# Fitting a nanobody to a DUF2845 domain-containing protein

The nanobody covered a face of the target, a DUF2845 domain-containing protein, where β-strands presented a hydrophobic patch of valines and a leucine. An arginine and several acidic residues bordered the patch, and a glycine-rich loop offered exposed backbone along one side. All structures and changes in binding described here came from a computational model, not from measurement.

Target sequence: MSMANRYLLGCLLALSMMPAAQASMRCGTTLINEGDLTVDVLRKCGEPDHREVIPPSSPQGGGVTVEQWVYGPSNGMYRYLRFLDGKLVEIRVTRG

Starting nanobody: EVQLVESGGGLVQAGGSLRLSCVASGITVSTAFLAWYRQPPGNERDWVATILNRYTFYADSVKGRFTVSRDNAKNTLYLQMNSLEPEDTATYYCWDHDNEIWGQGTLVTVSS

This is the structural model for those sequences.
Amino acid sequence: MSMANRYLLGCLLALSMMPAAQASMRCGTTLINEGDLTVDVLRKCGEPDHREVIPPSSPQGGGVTVEQWVYGPSNGMYRYLRFLDGKLVEIRVTRG
Amino acid sequence: EVQLVESGGGLVQAGGSLRLSCVASGITVSTAFLAWYRQPPGNERDWVATILNRYTFYADSVKGRFTVSRDNAKNTLYLQMNSLEPEDTATYYCWDHDNEIWGQGTLVTVSS
């Protein structure tokens, strides 16, 4: 096997072994993870700087309650959390 | 521009199965906030299922029978419908929550 083939195989394996993104966010000495409930995030991280709630009976006909929370800025970063039916399903971190 | 195109609808007998496809352009299906809705004849559009990241949510009427999945390489959202009932007869739409875009729909008719 050539040296290039070993490198290509190793790169492909490393990419294929990357875990599915299960984002976490540090709040002081604690972490929150996707799957956490709103009450867990409040207890660990405190009140968000901004919060929006779209209930299931919204004009768009959504079947889940959508909540978006924003923390920050902290060290120039904003953290956007999206909850569906009270479950944390998405964390995005951006500079802002 | 964002576009969603549904296909795979048709006529099927009760107890049968169909798989619907929603091909997306202008968004990345793997990270998009997407849903399936359906509109029975003469009725309002009803929610069916939602997917964002690895999380899926289903209306009680379809739990255990319908499954949402994605093929990221084809940028396509699927709705696998099993154990179909006449009450599942509707035009099925895919929906992009963040861009507020509907597809044109695909008709599913379930006969008894």

Numbering runs sequentially along each chain and follows no antibody scheme. The target's patch comprised V64, V66, L84 and V89, with R82, D85 and E90 around it and the loop spanning P59 to V64. Each variant was built on, and compared with, the best design so far, called the reference.

## 1. T50W

Binder T50, in CDR2, only grazed target L84. There was reason to expect that T50W made binding much weaker.

The tryptophan lay against target G61 and V64 and hydrogen-bonded to the G61 backbone, but binder L52 lost its contact with L84. The bulky ring probably disturbed its neighbours by more than its new contacts repaid.

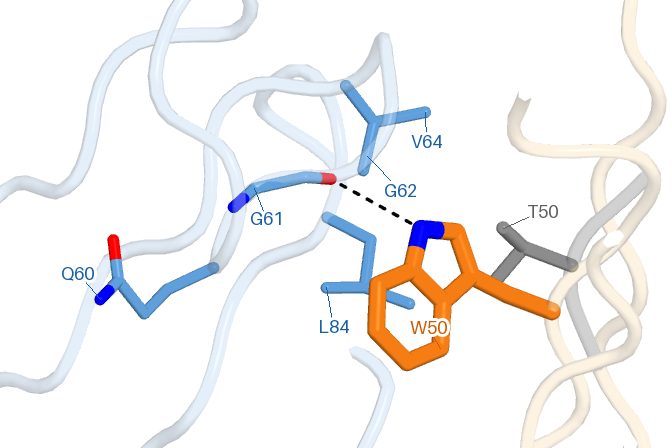
T50W near target G61, V64 and L84, with the old side chain in gray, the new one in orange and target residues in blue. Each close-up shows one of several predicted models, with close polar atoms joined by dashes; a bond that most other predictions lack is treated as absent in the text.

## 2. L52E

Binder L52, also in CDR2, rested on target L84 and V89. L52E was predicted to render the binder less potent than the reference.

The glutamate formed a salt bridge with target R82 and still touched V89, but it left L84 and sat close to E90. Repulsion between the two carboxylates may have helped cancel the benefit of the bridge.

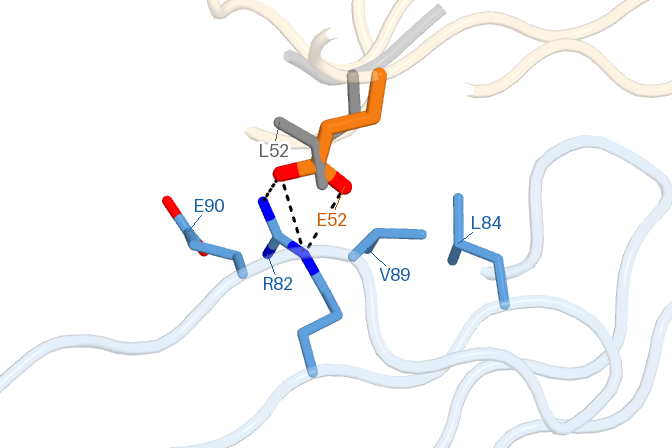
L52E with target R82, L84, V89 and E90.

## 3. F57K

Binder F57, in CDR2, lay against target V64 and L84. With F57K, the binder ended up binding better in the model, and this variant became the reference.

The lysine kept contact with V64 while adding a salt bridge to target D85 and a hydrogen bond to the G63 backbone. Binder Y55 traded target E34, G35 and K87 for contact with L84 and a hydrogen bond to D85. Lysine probably suited this edge of the patch by combining a greasy stem with a charged tip.

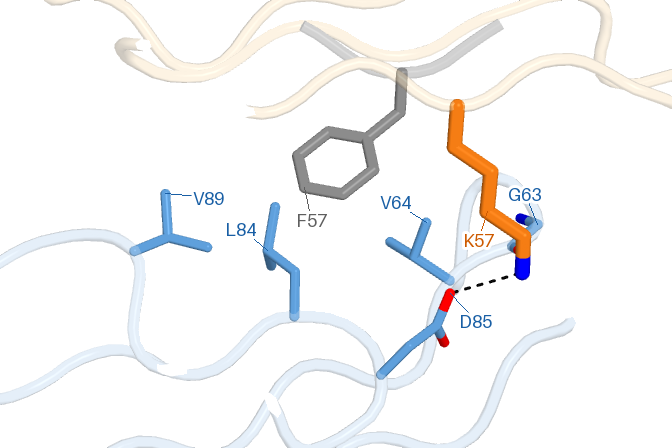
F57K with target G63, V64, L84 and D85.

## 4. T50H

In the new reference, binder T50 hydrogen-bonded to the backbone of target G62 and touched V64. There was reason to expect far weaker binding from T50H.

The model could not place this variant with confidence, so its contacts offered no explanation. A ring may simply have been too large so close to the loop.

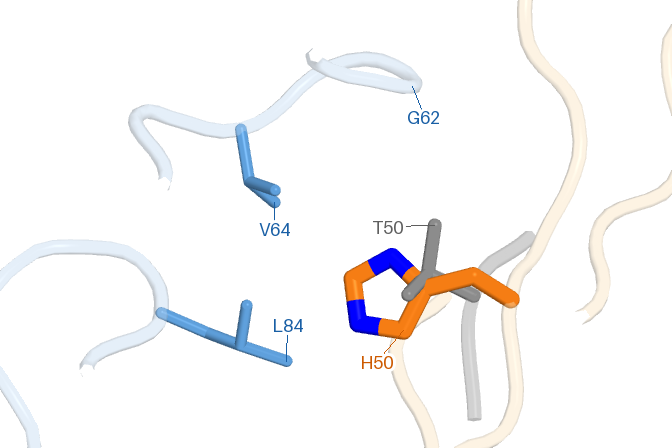
T50H near target G62, V64 and L84.

## 5. D98P

Binder D98, in CDR3, formed a salt bridge with target R82. D98P was predicted to leave the binder much less potent.

Proline made no consistent contact with the target, and binder L52 lost the contact it had acquired with R82. New contacts from binder W95 and E100 to the glycine-rich loop did not compensate. Losing the charge pair was the likely cost, though proline could also have distorted CDR3.

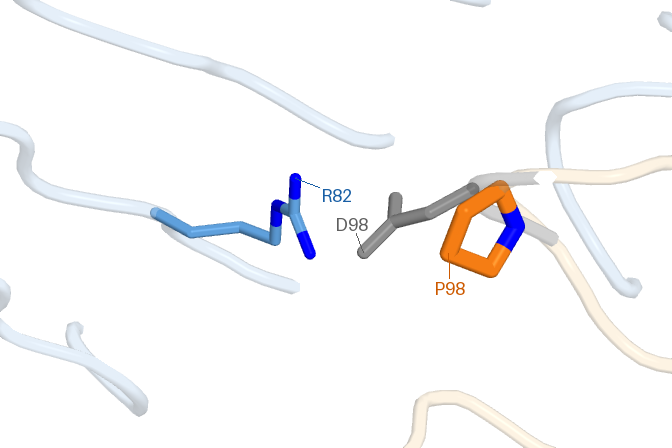
D98P beside target R82.

## 6. T31L

Binder T31, in CDR1, made only glancing contact with target E90. As for T31L, the modelled binder ended up binding about as well as before, and the reference stayed.

Leucine likewise only brushed E90. The position seemed too peripheral for extra hydrophobic surface to matter.

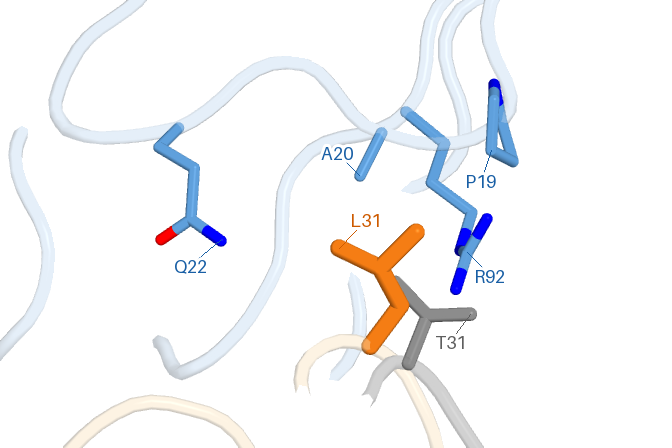
T31L with target P19, A20, Q22 and R92.

## 7. Y55L

Binder Y55, in CDR2, covered target L84 and V89 and hydrogen-bonded to D85. There was reason to expect that Y55L weakened binding greatly.

Leucine kept both hydrophobic contacts but could not bond to D85, and binder K57 lost its hydrogen bond to target G63. Tyrosine's hydroxyl, and perhaps its broad ring, apparently helped hold this part of CDR2 in place.

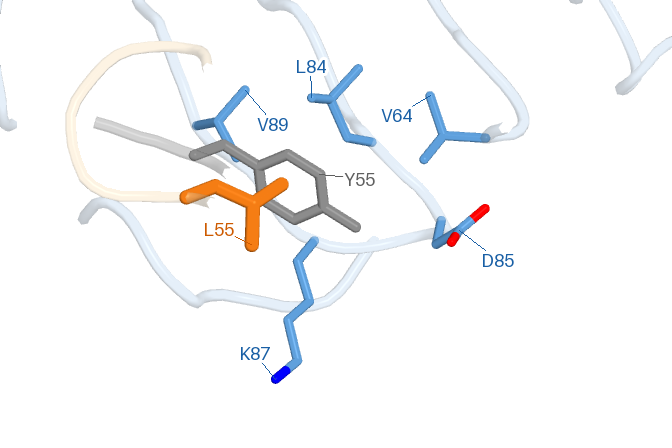
Y55L with target L84, D85 and V89.

## 8. L52Y

Binder L52 now touched target R82, L84 and V89. L52Y was predicted to lower the binder's potency.

Tyrosine retained all three contacts and added a hydrogen bond to target E90, yet binder F33 lost contact with R82. The ring may have crowded F33, although the contacts did not fully explain the decline.

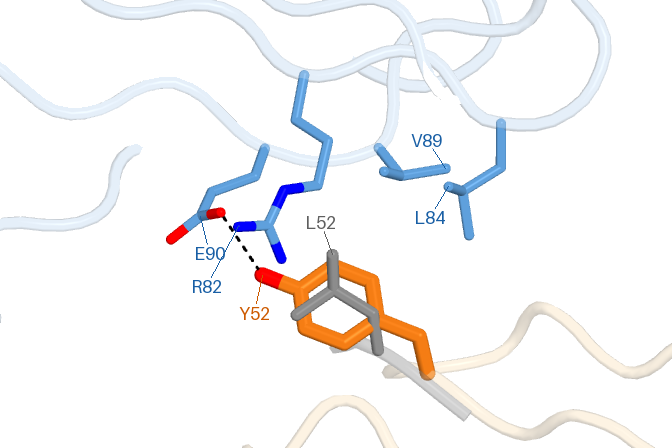
L52Y with target R82, L84, V89 and E90.

## 9. F33G

Binder F33, in CDR1, sat against target V66, R82 and L84. With F33G, the binder ended up with worse computed binding.

Glycine scarcely reached R82, and the nanobody shifted on the target. Hydrogen bonds appeared elsewhere, but those from binder Y55 to target D85 and from K57 to G63 disappeared. The phenyl ring probably both covered the patch and set the orientation.

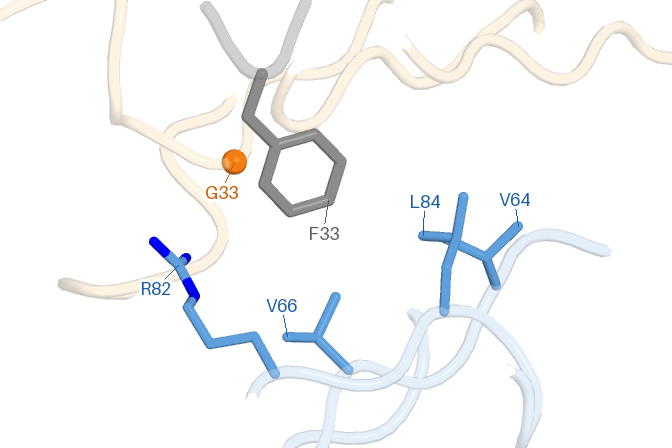
F33G with target V66, R82 and L84.

## 10. H97R

Binder H97, in CDR3, lightly brushed target Q60 and G61. There was reason to expect that H97R strengthened binding, and it joined F57K in the reference.

Arginine lay along Q60 and hydrogen-bonded to its backbone, while binder W95 gained contact with G62 and L52 lost contact with R82. The longer side chain's grip on the loop apparently outweighed having a positive charge near target R82.

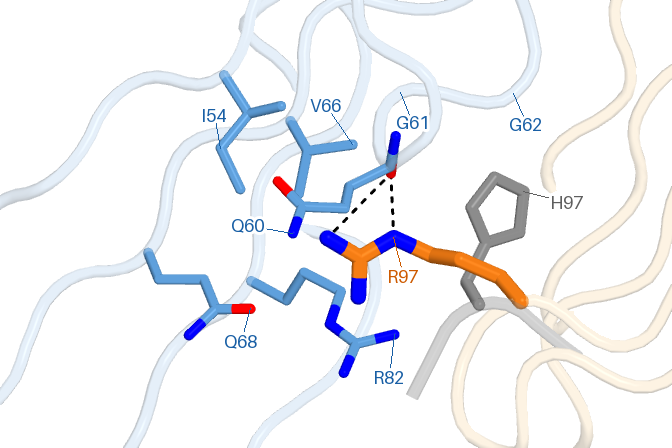
H97R with target Q60, G61, G62 and R82.

## 11. L52V

Binder L52 was again resting on just target L84 and V89. L52V was predicted to make the binder less potent than the reference.

Valine reached only L84. The shorter side chain probably suffered because it gave up V89 and offered nothing in exchange.

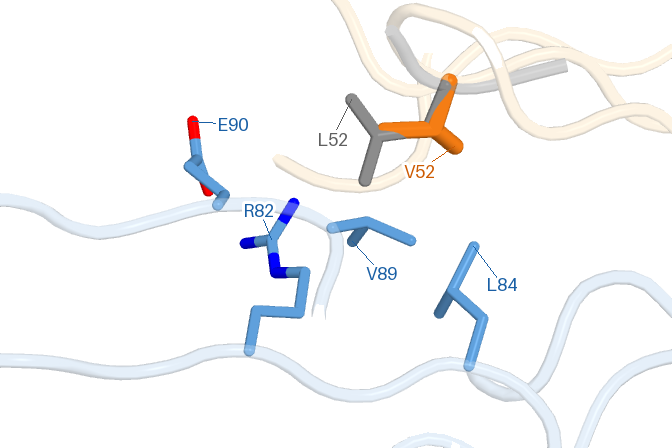
L52V with target R82, L84, V89 and E90.

## 12. L52Q

The next swap, L52Q, replaced the same binder leucine over target L84 and V89. The binder ended up binding better in the model, and the swap was carried forward.

Glutamine gave up the hydrophobic contacts but hydrogen-bonded to both target R82 and E90. Binder F33 gained contact with G62 and V64, and the backbone of binder R54 bonded to target E34. A neutral amide can accept a bond from arginine and donate one to glutamate. It probably served both without glutamate's repulsion, tyrosine's bulk or valine's short reach.

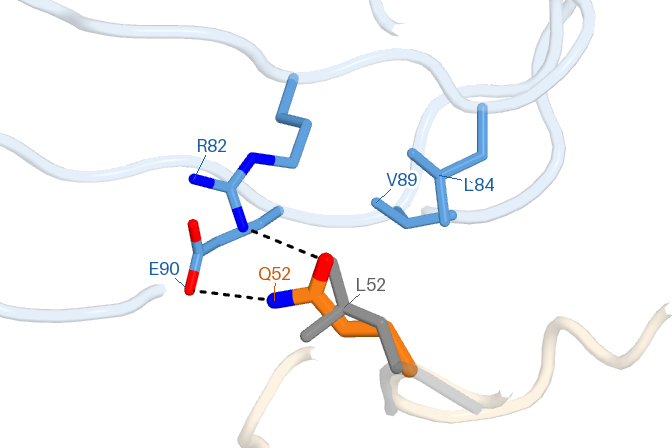
L52Q with target R82, L84, V89 and E90.

## 13. T50K

Binder T50 still bonded to the target G62 backbone and touched V64. There was reason to expect that T50K made binding far weaker.

No reliable binding arrangement emerged, leaving the cause uncertain. A long, charged side chain may not have fitted in threonine's space.

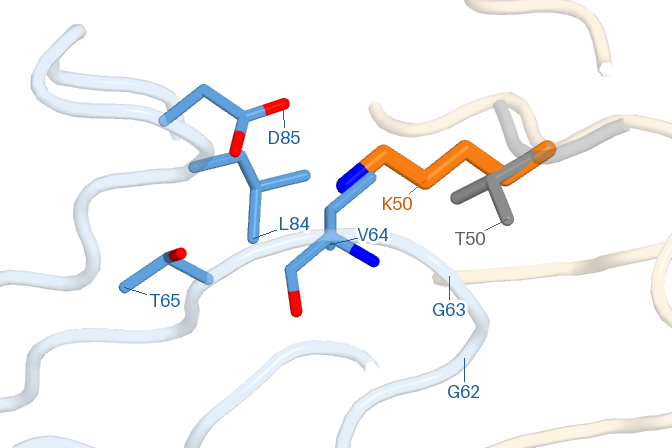
T50K laid onto the earlier design's pose, with target G62, G63, V64 and D85.

## 14. D98W

Binder D98 remained paired with target R82. D98W was predicted to cut the binder's potency sharply.

Tryptophan leaned against R82 without replacing the salt bridge, and binder Y55 lost contact with target V89. Together with the proline variant, this suggested that the negative charge mattered more than contact alone.

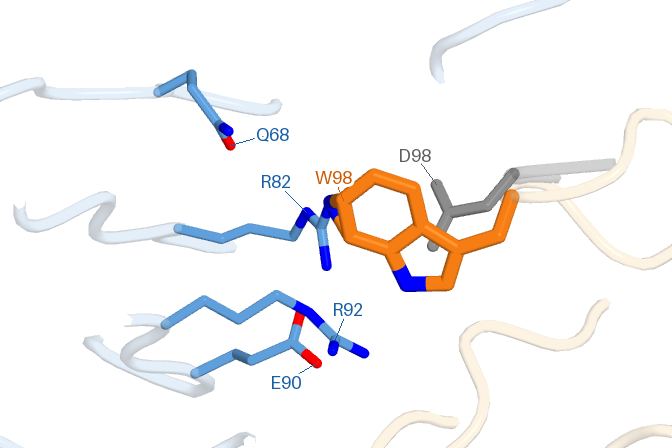
D98W with target Q68, R82, E90 and R92.

## 15. T50N

T50N put an amide in place of the binder threonine that met target G62 and V64. The binder ended up with much worse predicted binding.

The model again failed to settle on a complex. Asparagine is polar and only a little larger than threonine, so bulk alone seemed insufficient to explain the losses here. The site may have depended on threonine's compact, branched shape and the placement of its hydroxyl.

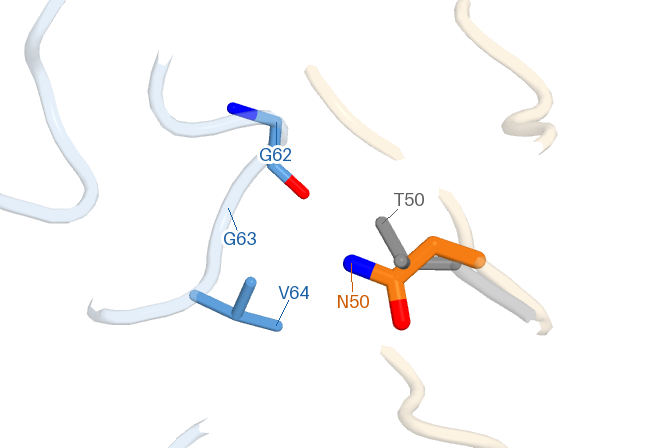
T50N laid onto the earlier design's pose, with target G62, G63 and V64.

## 16. F33N

Binder F33 by now contacted target G62, V64, V66, R82 and L84. There was reason to expect substantially weaker binding from F33N.

Asparagine only skimmed R82 and L84, while binder W95 lost contact with target G62 and R97 no longer lay along Q60. As with glycine, removing the ring appeared to uncover the patch and loosen neighbouring contacts.

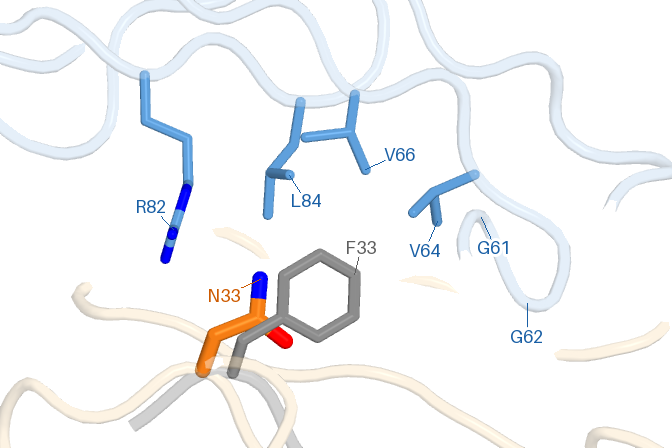
F33N with target G62, V64, V66, R82 and L84.

## The resulting design

The best design carried L52Q/F57K/H97R. Its interface was modelled with confidence, and it was predicted to bind far better than the starting nanobody.

Final nanobody: EVQLVESGGGLVQAGGSLRLSCVASGITVSTAFLAWYRQPPGNERDWVATIQNRYTKYADSVKGRFTVSRDNAKNTLYLQMNSLEPEDTATYYCWDRDNEIWGQGTLVTVSS

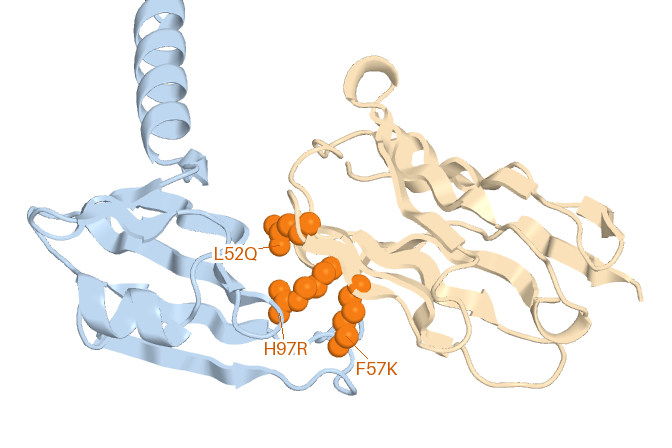
The whole final complex, with the target in pale blue, the binder in pale orange and the side chains that differ from the start as orange spheres.

## What this target wants from a binder

The predictions favoured a hydrophobic centre surrounded by well-matched polar groups. On the binder, that meant phenylalanine at 33 over target V64, V66 and L84, and tyrosine at 55 covering L84 and V89 while bonding to D85. Around them, the model preferred lysine at 57 for target D85, aspartate at 98 for R82, and neutral glutamine at 52 between R82 and E90. The glycine-rich loop was best held through its backbone, by threonine at binder position 50, lysine at 57 and arginine at 97.

The predictions argued against replacing binder T50, shrinking F33, trading Y55 for a purely hydrophobic leucine or removing the charge of D98. At position 52, they disfavoured an acid, a bulky ring or a side chain too short to reach its partners. Extra contacts alone were a poor guide, since several variants gained them and still lost predicted affinity.